Interviewer: Which surface of the target does the binder cover?

Designer: A patch of helices, loops and strand edge on an ArsR/SmtB family transcription factor from Alphaproteobacteria. The binder is a nanobody, numbered sequentially along its chain. All structures and outcomes here reflect a prediction model's reading of the interface, with nothing measured in a lab.

Interviewer: The target sequence is: MRTPNHLVRELEADARAAADLLRVLANEHRLLVLCALRTGELSVGQLAERVGLSQSALSQHLARLRSDRIVSTRRQGQTIFYGIADPDALSLVEALAGVMQRRREGR

The starting nanobody is: QVQLQESGGGLVQAGGSLRLSCAASGSISSIYGMGWYRQAPGKQRELVAVIYRGRTIYADSVKGRFTISRDNAKNTVYLQMDSLRPEDTAVYYCNAIIEDPDLTTYWGQGTQVTVSS

Each mutant is compared with the best design so far, the parent sequence. What happens with R53Y and D102Y?

Designer: The binder's Arg53, in CDR2, forms salt bridges with the target's Asp86 and Asp88, and its Asp102, in CDR3, hydrogen-bonds to the backbone of target Thr73. The predicted loss is large, with no reliable pose. Tyrosine cannot form salt bridges, but either replacement could be responsible.

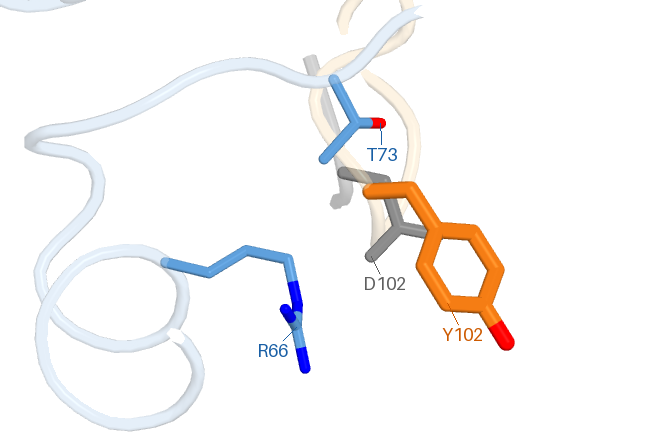
D102Y near target Arg66 and Thr73, with the old side chain gray, the new one orange and target residues blue. These views use one predicted model apiece and draw its polar contacts as dashes; some don't hold up in repeat predictions, and the text doesn't count them.

Interviewer: And I97E with D102N?

Designer: Ile97, in the binder's CDR3, rests against target Ser72, while Asp102 bonds to Thr73. The predicted effect is strongly negative. The model cannot place the nanobody, perhaps because burying a glutamate's charge is costly.

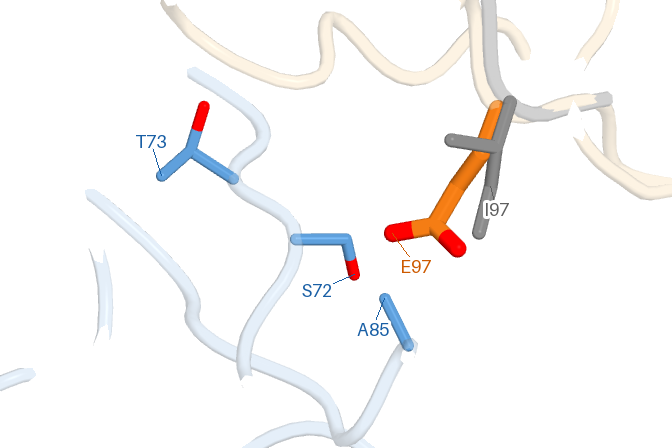
I97E laid onto the parent's pose, with target Ser72, Thr73 and Ala85.

Interviewer: What about I97Y and D102L?

Designer: These alter the same contacts with target Ser72 and Thr73, and bring another large predicted loss. No dependable complex emerges. Tyrosine may be too bulky, and leucine has no side-chain hydrogen bond to offer.

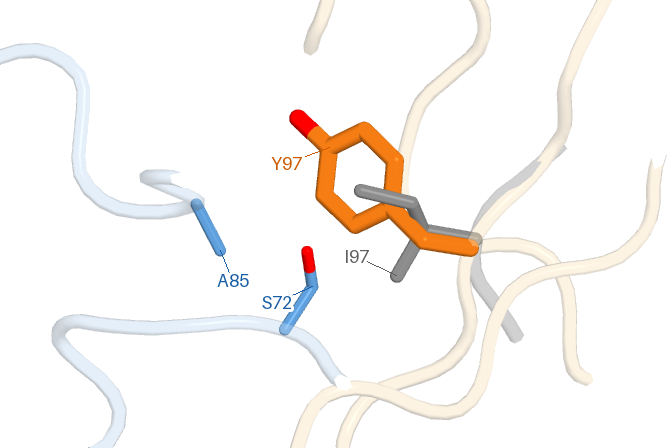
I97Y overlaid on the parent's pose, near target Ser72 and Ala85.

Interviewer: How do R53E, P101I and D102N fare?

Designer: Besides Arg53 and Asp102, this replaces CDR3's Pro101, which grazes target Arg69. The predicted effect is heavily negative, and the pose is uncertain. Glutamate could repel the target's two aspartates. Every mutant so far also lacks Asp102, though never as its only change.

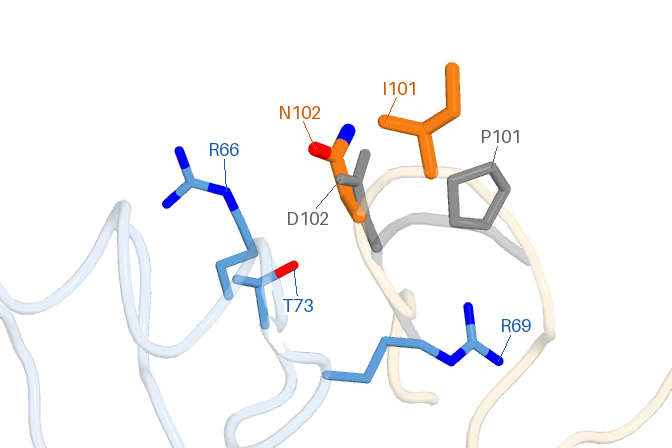
D102N and P101I with target Arg66, Arg69 and Thr73.

Interviewer: What about I57G, D100I and P101F?

Designer: Ile57, in CDR2, leans on target Pro87 and Leu90. Binder Asp100 makes a backbone hydrogen bond to Arg69, which Pro101 skims. A large predicted loss follows, without a credible pose. Two new hydrophobic side chains may disturb the CDR3 loop, but the three effects cannot be separated.

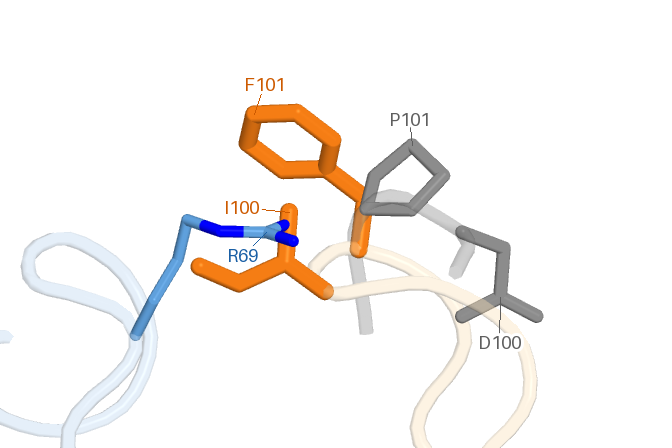
P101F and D100I placed on the parent's pose, beside target Arg69.

Interviewer: And R55T with I97Q?

Designer: The binder's Arg55, in CDR2, lies against target Pro87 and pairs with Asp88, while Ile97 touches Ser72. The predicted effect is sharply negative, and docking is unresolved. Threonine lacks arginine's reach and charge, and glutamine makes a nonpolar position polar. Either could matter.

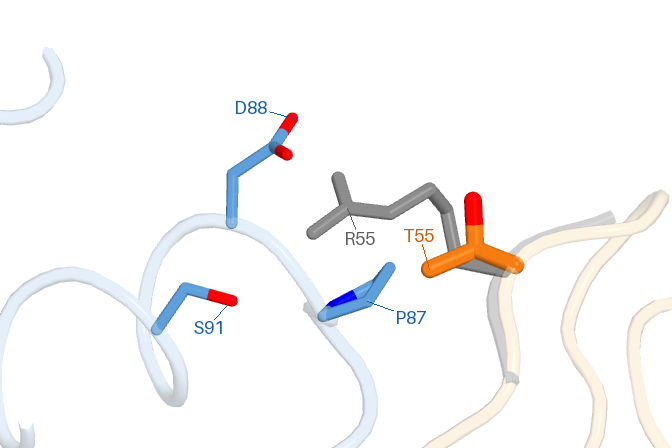
R55T laid onto the parent's pose, with target Pro87, Asp88 and Ser91.

Interviewer: What do E99D and T104I do?

Designer: Both sit in CDR3, where Glu99 forms a salt bridge with target Arg69 and Thr104 brushes Thr73. This is a predicted gain, and the mutant becomes the parent sequence. Asp99 keeps the bridge, while Ile104 only grazes Ser72 and Thr73.

The pose shifts. Binder Tyr32 leaves target Ala85 for Arg69, Tyr52 meets Asp86, Pro101 gains a backbone hydrogen bond to Arg69, and Arg55 comes off Pro87. The shorter acid may draw the loop toward Arg69, although neither replacement appears alone.

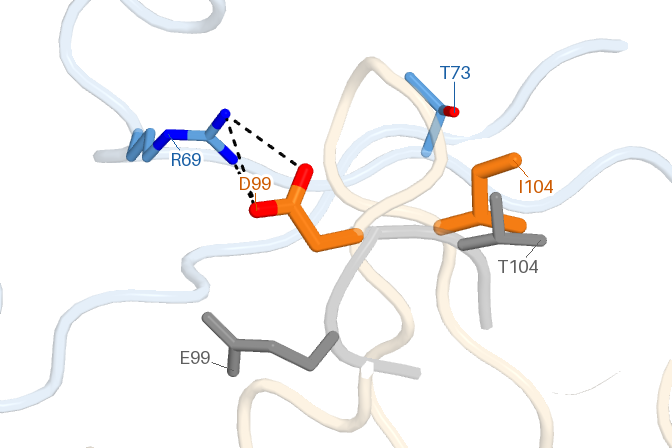
E99D and T104I with target Arg69 and Thr73.

Interviewer: What about Y52A and R53G?

Designer: In this parent sequence, CDR2's Tyr52 covers target Asp86 and Pro87, and Arg53 has no stable partner. The prediction is essentially unchanged, so neither is kept. Ala52 still reaches Pro87. Binder Tyr32 returns from Arg69 to Ala85 and Trp107 settles against Glu41, while Asp102 loses a salt bridge to Arg66. Both large side chains seem dispensable in this pose.

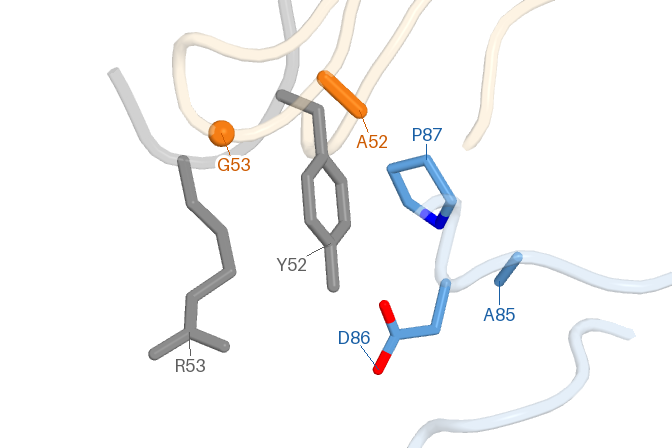
Y52A and R53G near target Ala85, Asp86 and Pro87.

Interviewer: And R55K with L103N?

Designer: Arg55 pairs with target Asp88. Leu103, in CDR3, nestles against Arg69 and Ser72 and bonds backbone to backbone with Thr73. The predicted loss is large, leaving no trustworthy pose. Since lysine keeps the charge, I suspect the loss of leucine's packing more.

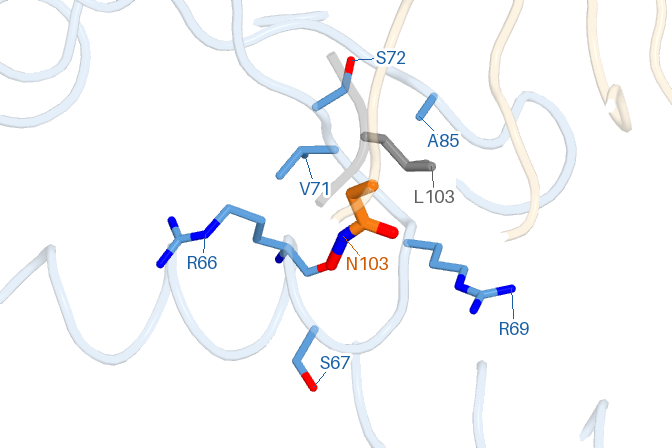
L103N among target Arg66, Ser67, Arg69, Val71, Ser72 and Ala85.

Interviewer: How about I97V and T105S?

Designer: Ile97 now sits against target Ala85. Thr105, also in CDR3, hydrogen-bonds to Ser72 and pairs its backbone with Thr73. The predicted effect is neutral, and the parent sequence stands. Val97 just reaches Ser72, and Ser105 keeps only the backbone bond. Elsewhere, binder Gln44 bonds to target Thr39 and Trp107 contacts Glu41, which may offset the small losses.

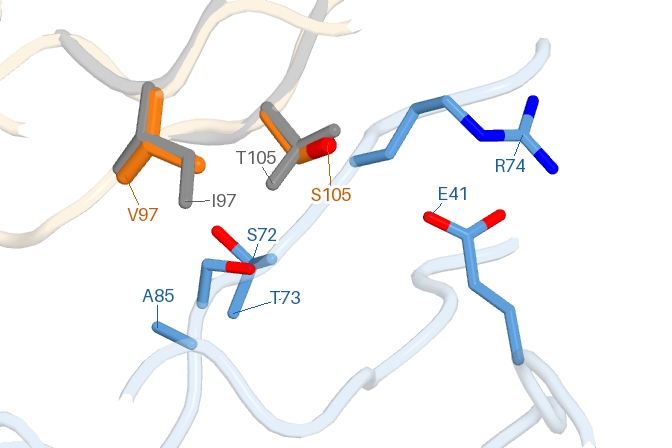
T105S and I97V with target Glu41, Ser72, Thr73, Arg74 and Ala85.

Interviewer: What happens with Y32E and L103S?

Designer: Tyr32, in CDR1, lies against target Arg69, as does Leu103, which also contacts Ser72 and Thr73. The predicted effect is strongly negative, with no settled placement. Glutamate might have paired with Arg69, but removing two packing side chains probably costs more.

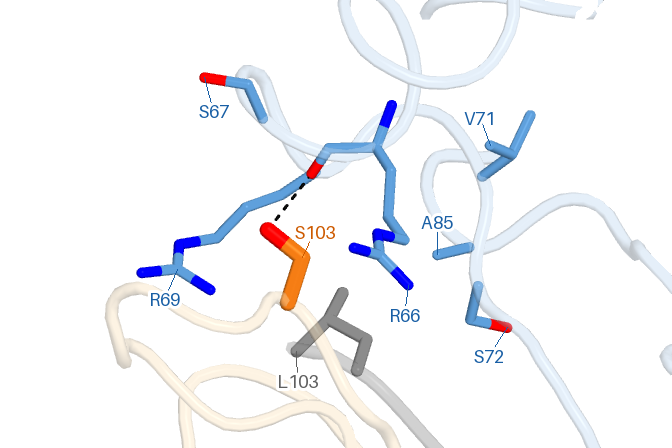
L103S with target Arg66, Ser67, Arg69, Val71, Ser72 and Ala85.

Interviewer: And S29F, Y52A and I57G?

Designer: Ser29, in CDR1, has no lasting target contact. Tyr52 covers Asp86 and Pro87, and Ile57 also touches Pro87. Together they give a predicted gain, so all three enter the parent sequence. Phe29 finds no steady partner, Ala52 holds Pro87, and Gly57 skims Pro87, Leu90 and Ser91.

The pose moves, bringing binder Tyr37 onto target Gly40, Leu47 onto Leu90 and Val50 onto Pro87. The Pro101–Arg69 and Asp102–Arg66 links disappear. Smaller CDR2 side chains plausibly let the nanobody sit closer to the target's helix, though no single replacement can be credited. I57G also appeared in an earlier large loss, so context seems to matter.

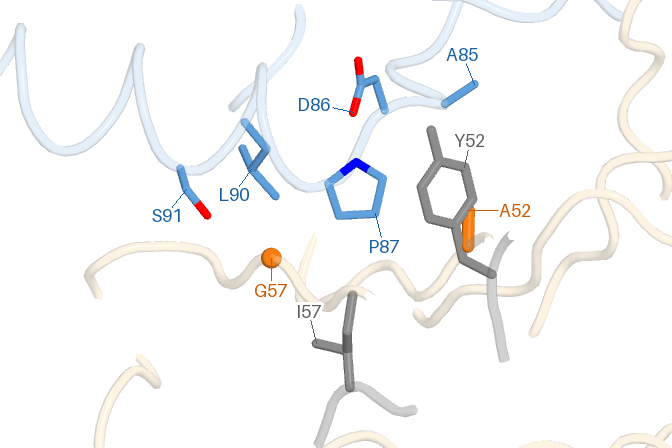
Y52A and I57G with target Ala85, Asp86, Pro87, Leu90 and Ser91.

Interviewer: What about L103V and T105P?

Designer: Leu103 and Thr105 both contact target Ser72 and make backbone bonds with Thr73. A large predicted loss results, and no convincing complex forms. Proline has no backbone NH to donate, so it probably breaks the strand pairing, and valine may be too short.

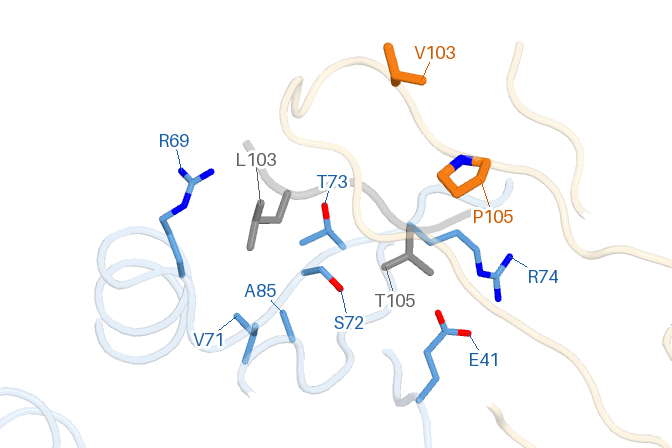
T105P and L103V overlaid on the parent's pose, with target Glu41, Arg69, Val71 through Arg74, and Ala85.

Interviewer: And A52Y with G57S?

Designer: Ala52 touches target Pro87, while Gly57 lies lightly along Pro87, Leu90 and Ser91. The predicted effect is severely negative, and the pose becomes unreliable. Earlier designs accommodated tyrosine and isoleucine here, so crowding would have to be specific to the shifted pose. The contacts alone don't explain it.

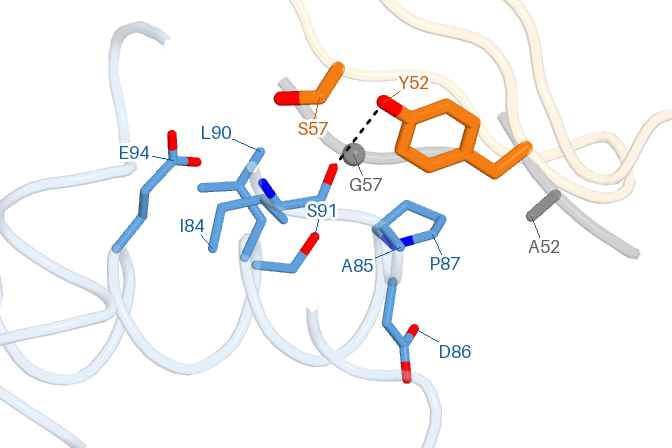
A52Y and G57S with target Ile84 through Pro87, Leu90, Ser91 and Glu94.

Interviewer: How do Y32H and R53N fare?

Designer: Tyr32 now only brushes target Arg69 and Ala85, and Arg53 again bridges to Asp86. There is no appreciable predicted change, and neither is carried forward. His32 makes the same light contacts, Asn53 has no regular partner, and binder Arg55 slips off Pro87. The Asp86 bridge appears to contribute little here.

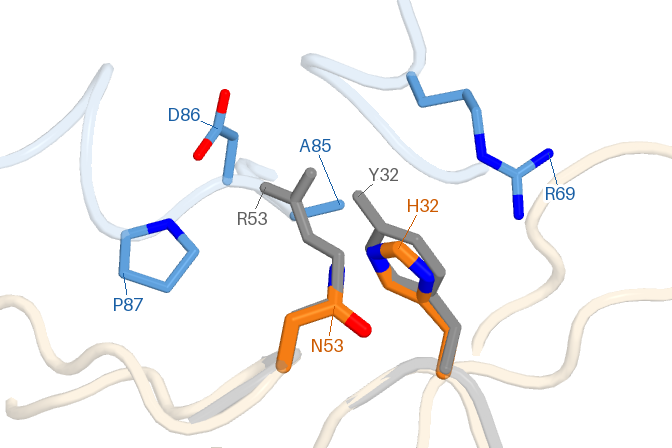
Y32H and R53N near target Arg69, Ala85, Asp86 and Pro87.

Interviewer: What about I51P and L103F?

Designer: Ile51, in CDR2, grazes target Pro87, and Leu103 sits against Arg69 and Ser72, bonded to Thr73. The predicted loss is large, with the binder's position undetermined. Proline may distort the nanobody's own strand, or phenylalanine may not fit leucine's space.

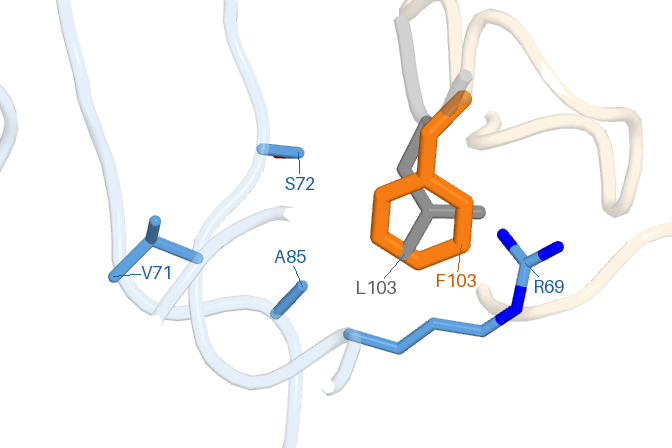
L103F with target Arg69, Val71, Ser72 and Ala85.

Interviewer: And I97G with T105S?

Designer: Ile97 fits against target Ser72 and Ala85, and Thr105 bonds to Ser72 and Thr73. The predicted effect is strongly negative, with no firm pose. T105S was tolerated alongside valine in an earlier parent sequence, so glycine is the likelier cause, perhaps by leaving a cavity.

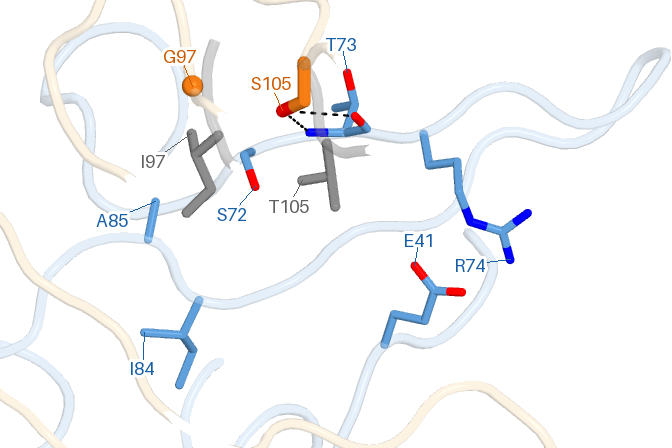
T105S and I97G with target Glu41, Ser72, Thr73, Arg74, Ile84 and Ala85.

Interviewer: What do Y32F and P101G do?

Designer: Tyr32 lightly touches target Arg69 and Ala85, and Pro101 skims Arg69. The result is a predicted gain, and both are kept. Phe32 now rests squarely on Ala85, while Gly101 still only grazes Arg69. Losing the hydroxyl may let the ring settle against alanine's methyl group, though added loop flexibility could also help.

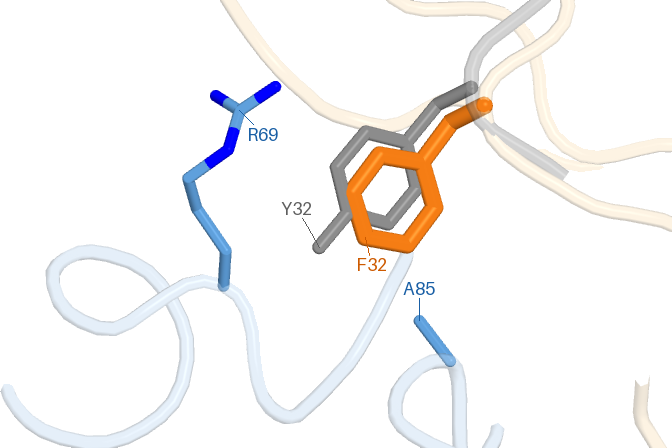
Y32F with target Arg69 and Ala85.

Interviewer: Which design is best overall?

Designer: That one, carrying S29F, Y32F, Y52A, I57G, E99D, P101G and T104I. It shows a large predicted gain over the start and a confidently modelled interface. Its sequence is: QVQLQESGGGLVQAGGSLRLSCAASGSIFSIFGMGWYRQAPGKQRELVAVIARGRTGYADSVKGRFTISRDNAKNTVYLQMDSLRPEDTAVYYCNAIIDDGDLITYWGQGTQVTVSS

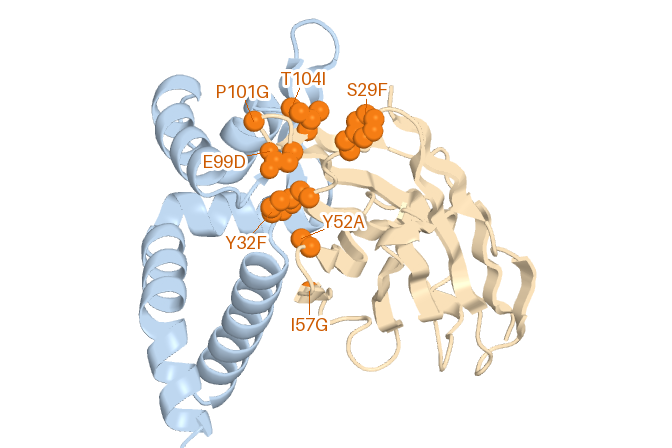
The final complex, with the target pale blue, the binder pale orange and side chains that differ from the start as orange spheres.

Interviewer: So what does this target want from a binder?

Designer: The predictions favor backbone pairing with target Thr73 through binder Leu103 and Thr105, and an acid at binder position 99 facing Arg69. Position 97 suits a branched aliphatic residue against Ser72 and Ala85, and position 32 a ring, preferably phenylalanine, on Ala85.

Around target Pro87 they favor small residues at binder positions 52 and 57, with Val50 close in and Arg55 pairing with Asp88. The framework contributes too: Leu47 lies on target Ile84 and Leu90 and bonds backbone to backbone with Arg38, Tyr37 meets Gly40, and Trp107 contacts Glu41 and Arg74.

They disfavor proline in the paired strand, polar, aromatic or glycine residues at binder position 97, and added bulk at 52 and 57 in the final pose. Every mutant replacing the binder's Leu103, Asp102 or Arg55 brings a large predicted loss. Since each has other replacements too, these are cautions rather than proven rules.